A binder for this site on a gammaproteobacterial methyltransferase type 12 domain-containing protein faces mixed chemistry. An exposed strand offers backbone hydrogen bonds, but its hydrophobic side chains lie among glutamates, which are costly to strip of water. Read every effect on binding here as a prediction, since structures and outcomes alike are computed, not measured.

Target sequence: MSLSNTSASKLLVENLSLLKNLSYDNGALDLACGAGRNGLLLASDNIPVTFADCNGAKLAILAGELRSRRLDGVCWQVDLEATGRDPLEHKRFDLILVFNYLHRPLMASIRQALRPGGLIMYETFTTHQLEFGKPTNPNYLLRPGELLGSFNEWEVELYFEGERQPTQKERRCAKASLIARKPKQE

Starting binder: MASEDDLEIRTVEISYRGKRGSTKEFFRIYNLVAKKMGQPPLSVELTVEDSDPEYVTHILRLRFKVPKKK

Predicted complex (target, then binder):
Amino acid sequence: MSLSNTSASKLLVENLSLLKNLSYDNGALDLACGAGRNGLLLASDNIPVTFADCNGAKLAILAGELRSRRLDGVCWQVDLEATGRDPLEHKRFDLILVFNYLHRPLMASIRQALRPGGLIMYETFTTHQLEFGKPTNPNYLLRPGELLGSFNEWEVELYFEGERQPTQKERRCAKASLIARKPKQE
Amino acid sequence: MASEDDLEIRTVEISYRGKRGSTKEFFRIYNLVAKKMGQPPLSVELTVEDSDPEYVTHILRLRFKVPKKK
């Protein structure tokens, strides 16, 4: 697939070489994956991907796409916001993708599920998004500096926060983006 | 409010060496520059250069929308 013909996030496409340098003994997680656009790009490069989402209908469509394209992937229907149990308990990943999703109670579980030396790629809207449109619910909007602070002492490869100029694919918006490596023990 | 025709984008770029992963210096520099500019930035970007596993060069770019100079 070419860069000009993919629906995957620009952040993912532009940093794919960094992600391909990881060892994938545990695989990647596309968290709250929706239609799985980002995870499908990884699967196209032979990275083992778990696609996690609460929407069973979207996962069924995604499973059909994986079969028709002869790609490996695991669809995992899960309520990531259920109380009482850590939904990522006993899960371990080399890479976690989080796009356009924020559930603050899950943040510690996300950090825990990533292996030491693994990468997080996280991008979603900030409170400045209120100038441009949806989402408008503060529970879905990162506060200034919050994303970077949520991964304090992790090894930052890239951090961006602020207004994004419109493109052919994206209206003007306000987002924070982070690529960070979980510190190795020792 | 000034129109976009009266404004330009000004970028402040600061390089510093520091431990990979520390955010304290980032927030200190961010706050200092925003105070000096008298406004929060429109955007901030942090990247790293260097192959040194412990201490890296951080490149911090802050963008501001400011009145055009006469």

The 70-residue minibinder pairs its second strand with that edge: the backbones of Leu42, Val44 and Leu46 hydrogen-bond to target Glu163, Glu161 and Tyr159, respectively. Its first helix covers target Leu148 and Tyr159. All mutations are in the binder, and each mutant is made from, and compared with, the best design so far.

## Mutant 1: Leu46

Tyrosine in place of Leu46 enlarges a second-strand side chain that rests against target Tyr159. Predicted affinity decreases. The tyrosine keeps the backbone bond and also reaches target Val156, but binder Gly21 loses its bond to target Glu153, and Ser43 leaves target Gly162. The ring may fit only by disturbing other contacts.

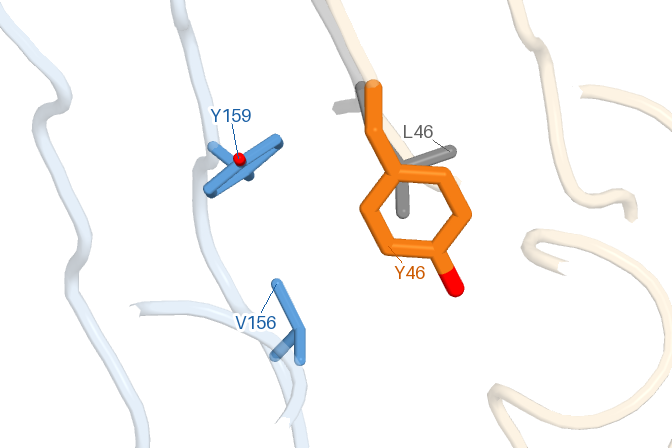
Tyrosine (orange) in place of Leu46 (gray), with target Val156 and Tyr159 in blue. Dashes in these pictures mark polar contacts in a single prediction; the text goes by what most predictions agree on, which may be fewer bonds.

## Mutant 2: Ser43 and Thr47

This mutant has glutamate in place of Ser43 and alanine in place of Thr47, both on the second strand. The serine lies against target Phe160 and Gly162, while the threonine grazes Glu157. The pair ranks lower.

Glu43 keeps the serine's partners, Ala47 has no lasting contact, and Leu42 loses its backbone bond to target Glu163. Extra negative charge near an acidic strand could be responsible, but the mutations cannot be judged separately.

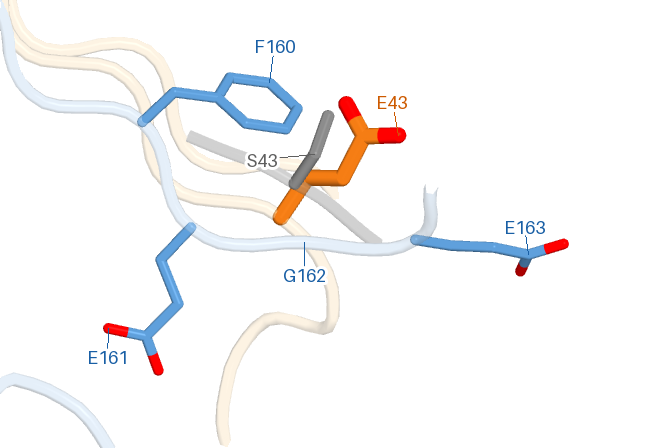
Glutamate in place of Ser43, beside target Phe160, Glu161, Gly162 and Glu163.

## Mutant 3: Val44

Binder Val44 both touches target Glu161 and pairs with its backbone. With arginine in place of Val44, predicted affinity decreases. The arginine keeps these contacts and reaches target Tyr159, yet forms no salt bridge, and Gly21 and Ser43 lose the same contacts as in the first mutant. Its length may be awkward here, even beside an opposite charge.

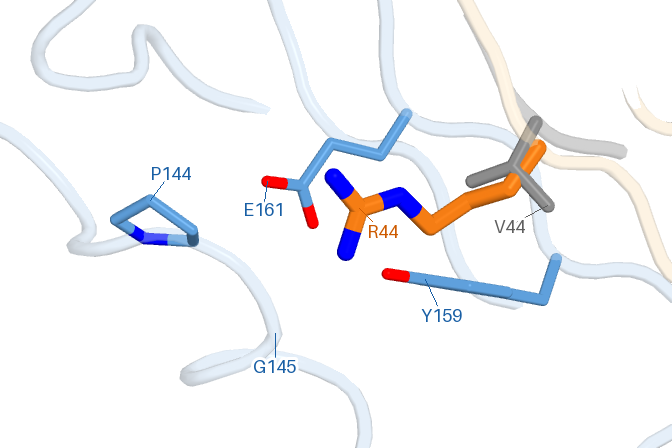
Arginine in place of Val44, with target Pro144, Gly145, Tyr159 and Glu161.

## Mutant 4: Ser51

Farther along the second strand, arginine in place of Ser51 changes a residue with no consistent target contact. The mutant ranks higher and becomes the best design so far. Arg51 forms a salt bridge with target Glu157, probably helping because it adds an attraction while leaving the existing interface intact.

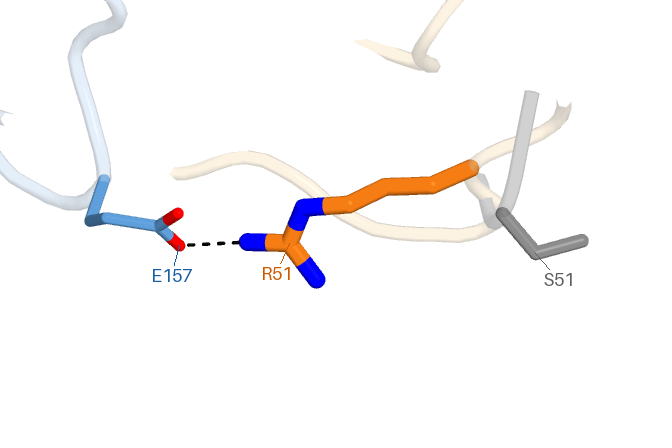
Arginine in place of Ser51, with target Glu157.

## Mutant 5: His58

Arginine in place of His58 alters a third-strand position that also lacks a regular partner. Predicted affinity increases, and Arg58 is carried forward with Arg51.

The new arginine makes a salt bridge with target Glu155. Elsewhere, binder Ser22 and Thr23 gain hydrogen bonds to the backbones of target Asn152 and Trp154, respectively, while Phe26 leaves target Leu148 and Tyr159 and Leu42 loses its bond to Glu163. With so much rearranged, the salt bridge need not be the cause.

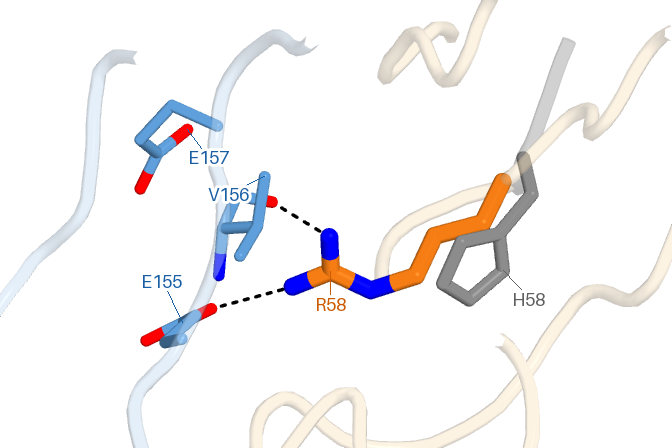
Arginine in place of His58, near target Glu155, Val156 and Glu157.

## Mutant 6: Leu46

Binder Leu46 now touches target Val156 while pairing with Tyr159. Serine in place of Leu46 makes the design rank far lower. The serine retains the pairing and adds a hydrogen bond to the Tyr159 backbone, but the Val156 contact disappears, as do binder contacts with target Asn152. Taken with the tyrosine result, this suggests that a medium-sized hydrophobic side chain fits best.

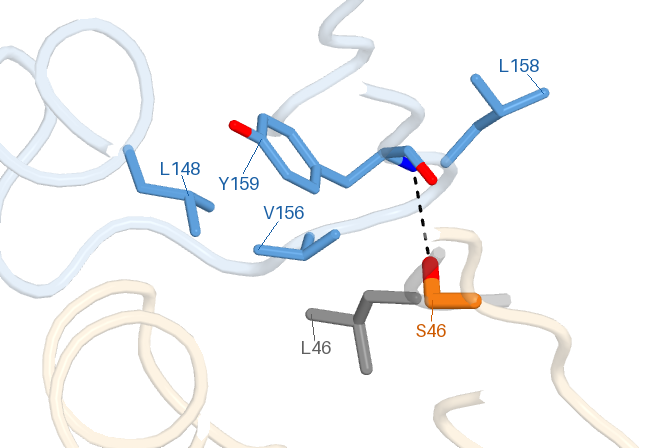
Serine in place of Leu46, with target Leu148, Val156, Leu158 and Tyr159.

## Mutant 7: Glu45

Proline in place of Glu45 changes a residue in the paired strand that leans on target Phe160. Predicted affinity decreases sharply. No reliable bound arrangement emerges, so there are no new contacts to interpret. Proline lacks an amide hydrogen and restricts the backbone, so it plausibly distorts the strand.

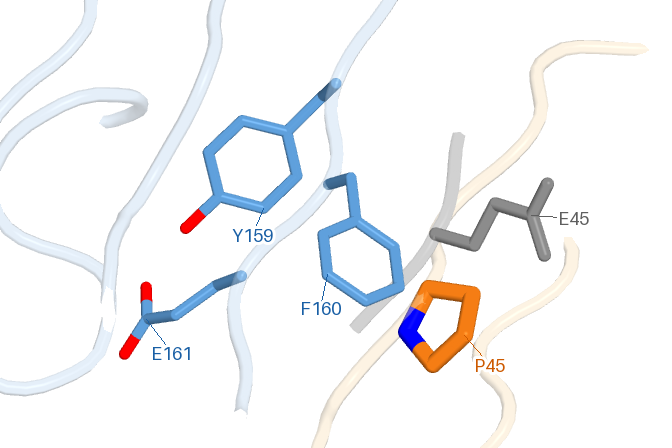
Proline in place of Glu45, with target Tyr159, Phe160 and Glu161.

## Mutant 8: Thr47

Here arginine in place of Thr47 lengthens a side chain that only brushes target Glu157. This mutant ranks much lower. The arginine lies against target Leu158 without a salt bridge, and the binder shifts, trading the Ser22 and Thr23 hydrogen bonds for the earlier Phe26 and Leu42 contacts. As at position 44, the paired stretch may accommodate arginine poorly.

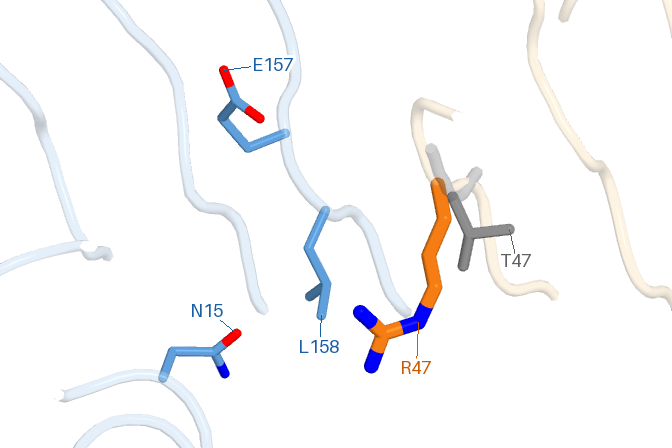
Arginine in place of Thr47, with target Asn15, Glu157 and Leu158.

## Mutant 9: Tyr30

On the binder's first helix, Tyr30 touches target Gly145 and hydrogen-bonds to its backbone. Tryptophan in place of Tyr30 decreases predicted affinity. The larger ring meets target Glu161 instead, and the Ser22 and Thr23 hydrogen bonds give way to helix packing on target Leu148 and Tyr159. Losing the tyrosine hydroxyl may remove a useful anchor.

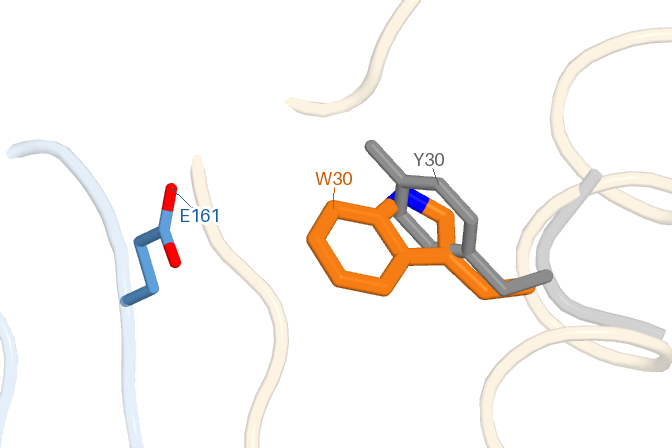
Tryptophan in place of Tyr30 near target Glu161, with the old binder superimposed on the new pose.

## Mutant 10: Glu45

Asparagine in place of Glu45 puts a shorter, neutral residue at the position touching target Phe160. The design ranks far lower. Asn45 still touches Phe160, while the Ser22 and Thr23 hydrogen bonds go and Phe26 regains its packing. These contacts do not readily explain so large a drop. Asparagine and proline are both poor strand formers, which may be the common cause.

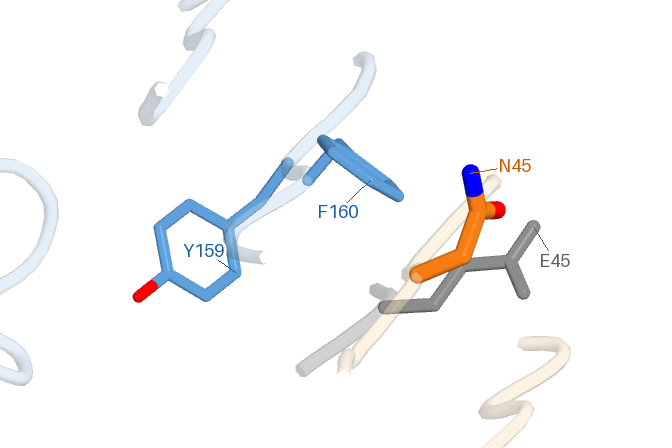
Asparagine in place of Glu45, beside target Tyr159 and Phe160.

## Mutant 11: Arg20 and Lys24

Lysine in place of Arg20 comes with threonine in place of Lys24. The loop arginine forms salt bridges with target Glu155 and Glu157, and the helix lysine bridges to Glu153 and bonds through its backbone to Asn152. Together, the mutations decrease predicted affinity.

Lys20 merely touches target Glu155, Thr24 loses regular contact, and the binder moves. The lost charge pairing is a likely cost, though neither mutation is tested alone.

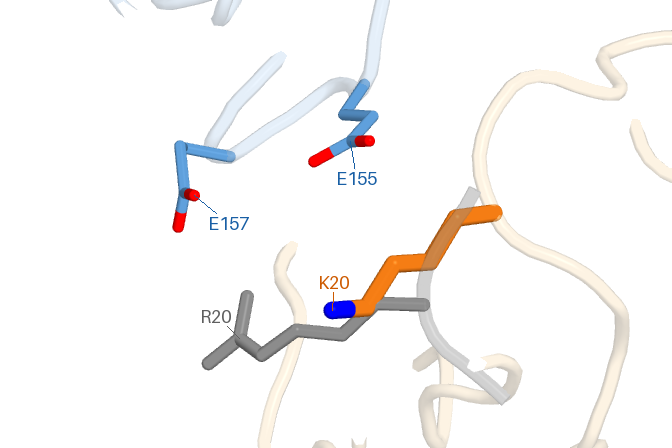
Lysine in place of Arg20, with target Glu155 and Glu157.

## Mutant 12: Phe27

From the binder's first helix, Phe27 contacts target Leu148, Gly149 and Asn152. With methionine in place of Phe27, the design ranks lower. Methionine keeps Leu148 and Gly149 but misses Asn152, suggesting that a broad, rigid ring covers this patch better than a flexible chain.

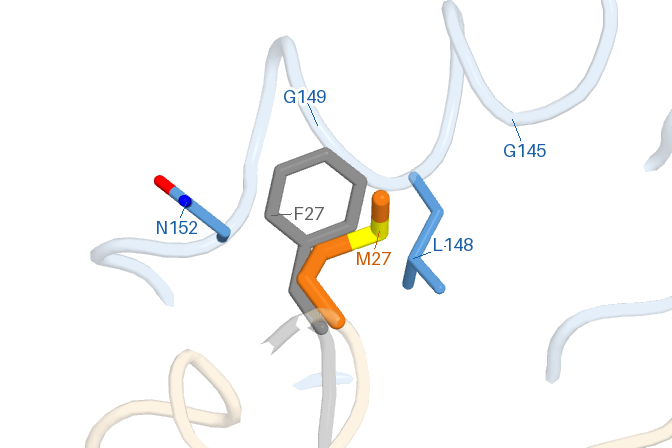
Methionine in place of Phe27, with target Gly145, Leu148, Gly149 and Asn152.

## Mutant 13: Arg58

Glutamate in place of Arg58 reverses the charge of a residue salt-bridged to target Glu155. Predicted affinity is essentially unchanged, and Arg58 stays. Glu58 finds no stable partner, and the binder shifts, losing the Ser22 and Thr23 hydrogen bonds as its helix settles on target Leu148 and Tyr159. That packing may compensate; either way, the salt bridge appears dispensable.

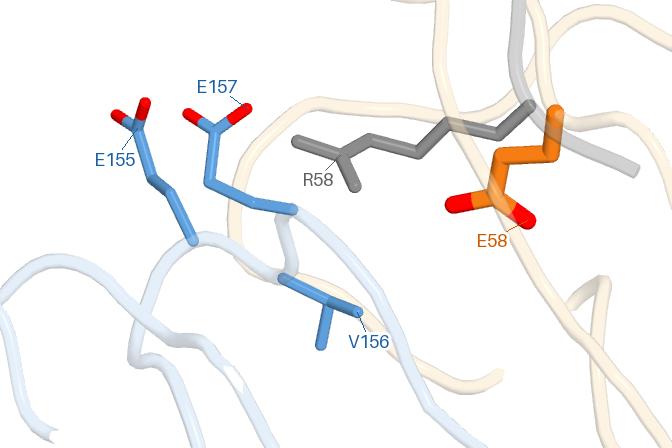
Glutamate in place of Arg58, near target Glu155, Val156 and Glu157.

## Mutant 14: Lys24 and Pro40

This mutant combines methionine in place of Lys24, which salt-bridges to target Glu153, with phenylalanine in place of Pro40, a loop residue touching target Pro144. It ranks about level, and neither mutation is kept. Met24 loses the salt bridge but preserves the Glu153 packing and the backbone bond to target Asn152, while Phe40 still meets Pro144. The charge at position 24 seems unnecessary, unless the mutations offset each other.

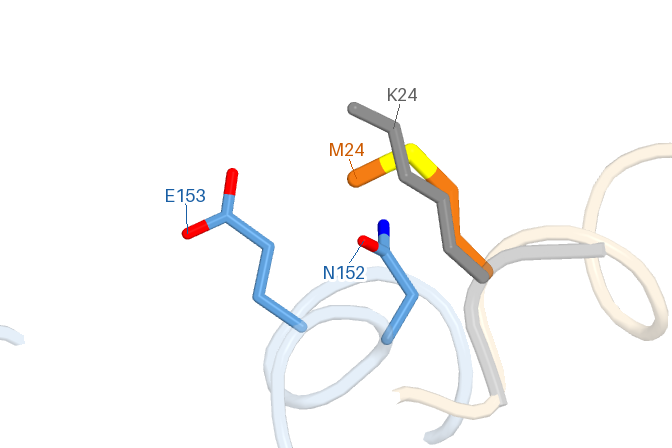
Methionine in place of Lys24, with target Asn152 and Glu153.

## Mutant 15: Ser22

Just before the binder's first helix, Ser22 hydrogen-bonds to the backbone of target Asn152. Valine in place of Ser22 brings a large decrease in predicted affinity. Valine makes no persistent contact, and neighboring Thr23 and Lys24 lose their backbone pairing with target Trp154 and Asn152. A small polar residue may help shape this junction in a way that a branched hydrophobic one cannot.

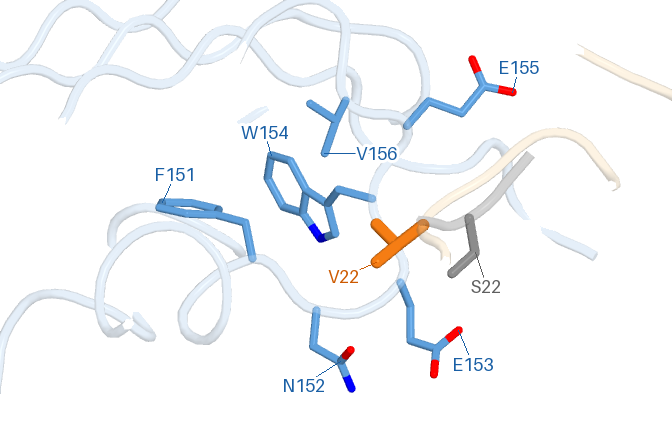
Valine in place of Ser22, alongside target residues Phe151 through Val156.

## Mutant 16: Thr23 and Phe26

The first helix receives leucine in place of Thr23 and tyrosine in place of Phe26. The threonine bonds to the backbone of target Trp154 and touches Glu155 and Val156, whereas the phenylalanine currently has no firm contact. Predicted affinity increases, and both mutations are kept.

Leu23 nestles against target Leu148 and Val156, and Tyr26 meets target Tyr159. The binder repositions, restoring the bond from Leu42 to target Glu163 and adding a salt bridge from Glu4 to target Arg172, although Ser22 and Lys24 lose their bonds to Asn152. Better hydrophobic coverage may outweigh those losses, but the credit belongs to the pair.

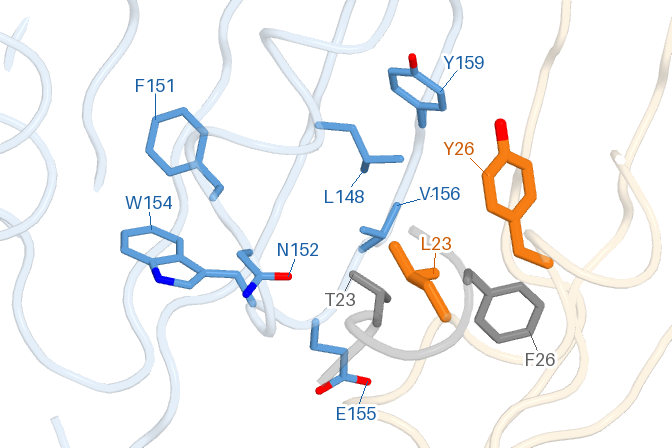
Leucine in place of Thr23 and tyrosine in place of Phe26, with target residues including Leu148, Trp154, Val156 and Tyr159.

## What this target asks of a binder

The best design overall carries Leu23, Tyr26, Arg51 and Arg58. It ranks far higher than the start, and its interface is predicted with confidence.

Final binder: MASEDDLEIRTVEISYRGKRGSLKEYFRIYNLVAKKMGQPPLSVELTVEDRDPEYVTRILRLRFKVPKKK

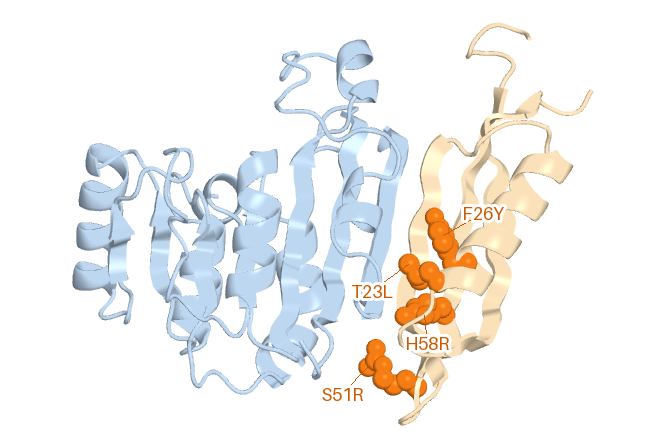
The final complex, with the target pale blue, the binder pale orange and side chains that differ from the start as orange spheres.

The predictions favor a binder strand that pairs through positions 42, 44 and 46 with target Glu163, Glu161 and Tyr159, keeping compact valine at 44, glutamate at 45 and leucine at 46. On the helix, they favor leucine at 23 together with tyrosine at 26, covering target Leu148, Val156 and Tyr159. Ser22, Phe27 and Tyr30 each outrank the replacement tried, although none keeps a steady contact in the final model.

Positive charge is favored outside the paired stretch, where binder Arg20 and Arg51 reach the acidic patch of target Glu155 and Glu157. Arginine also outranks histidine at 58, but it ends up bonding to the backbone of target Val156, and its charge seems optional. The predictions argue against arginine at 44 or 47, poor strand formers at 45, a bulky ring or small polar residue at 46, and valine at 22.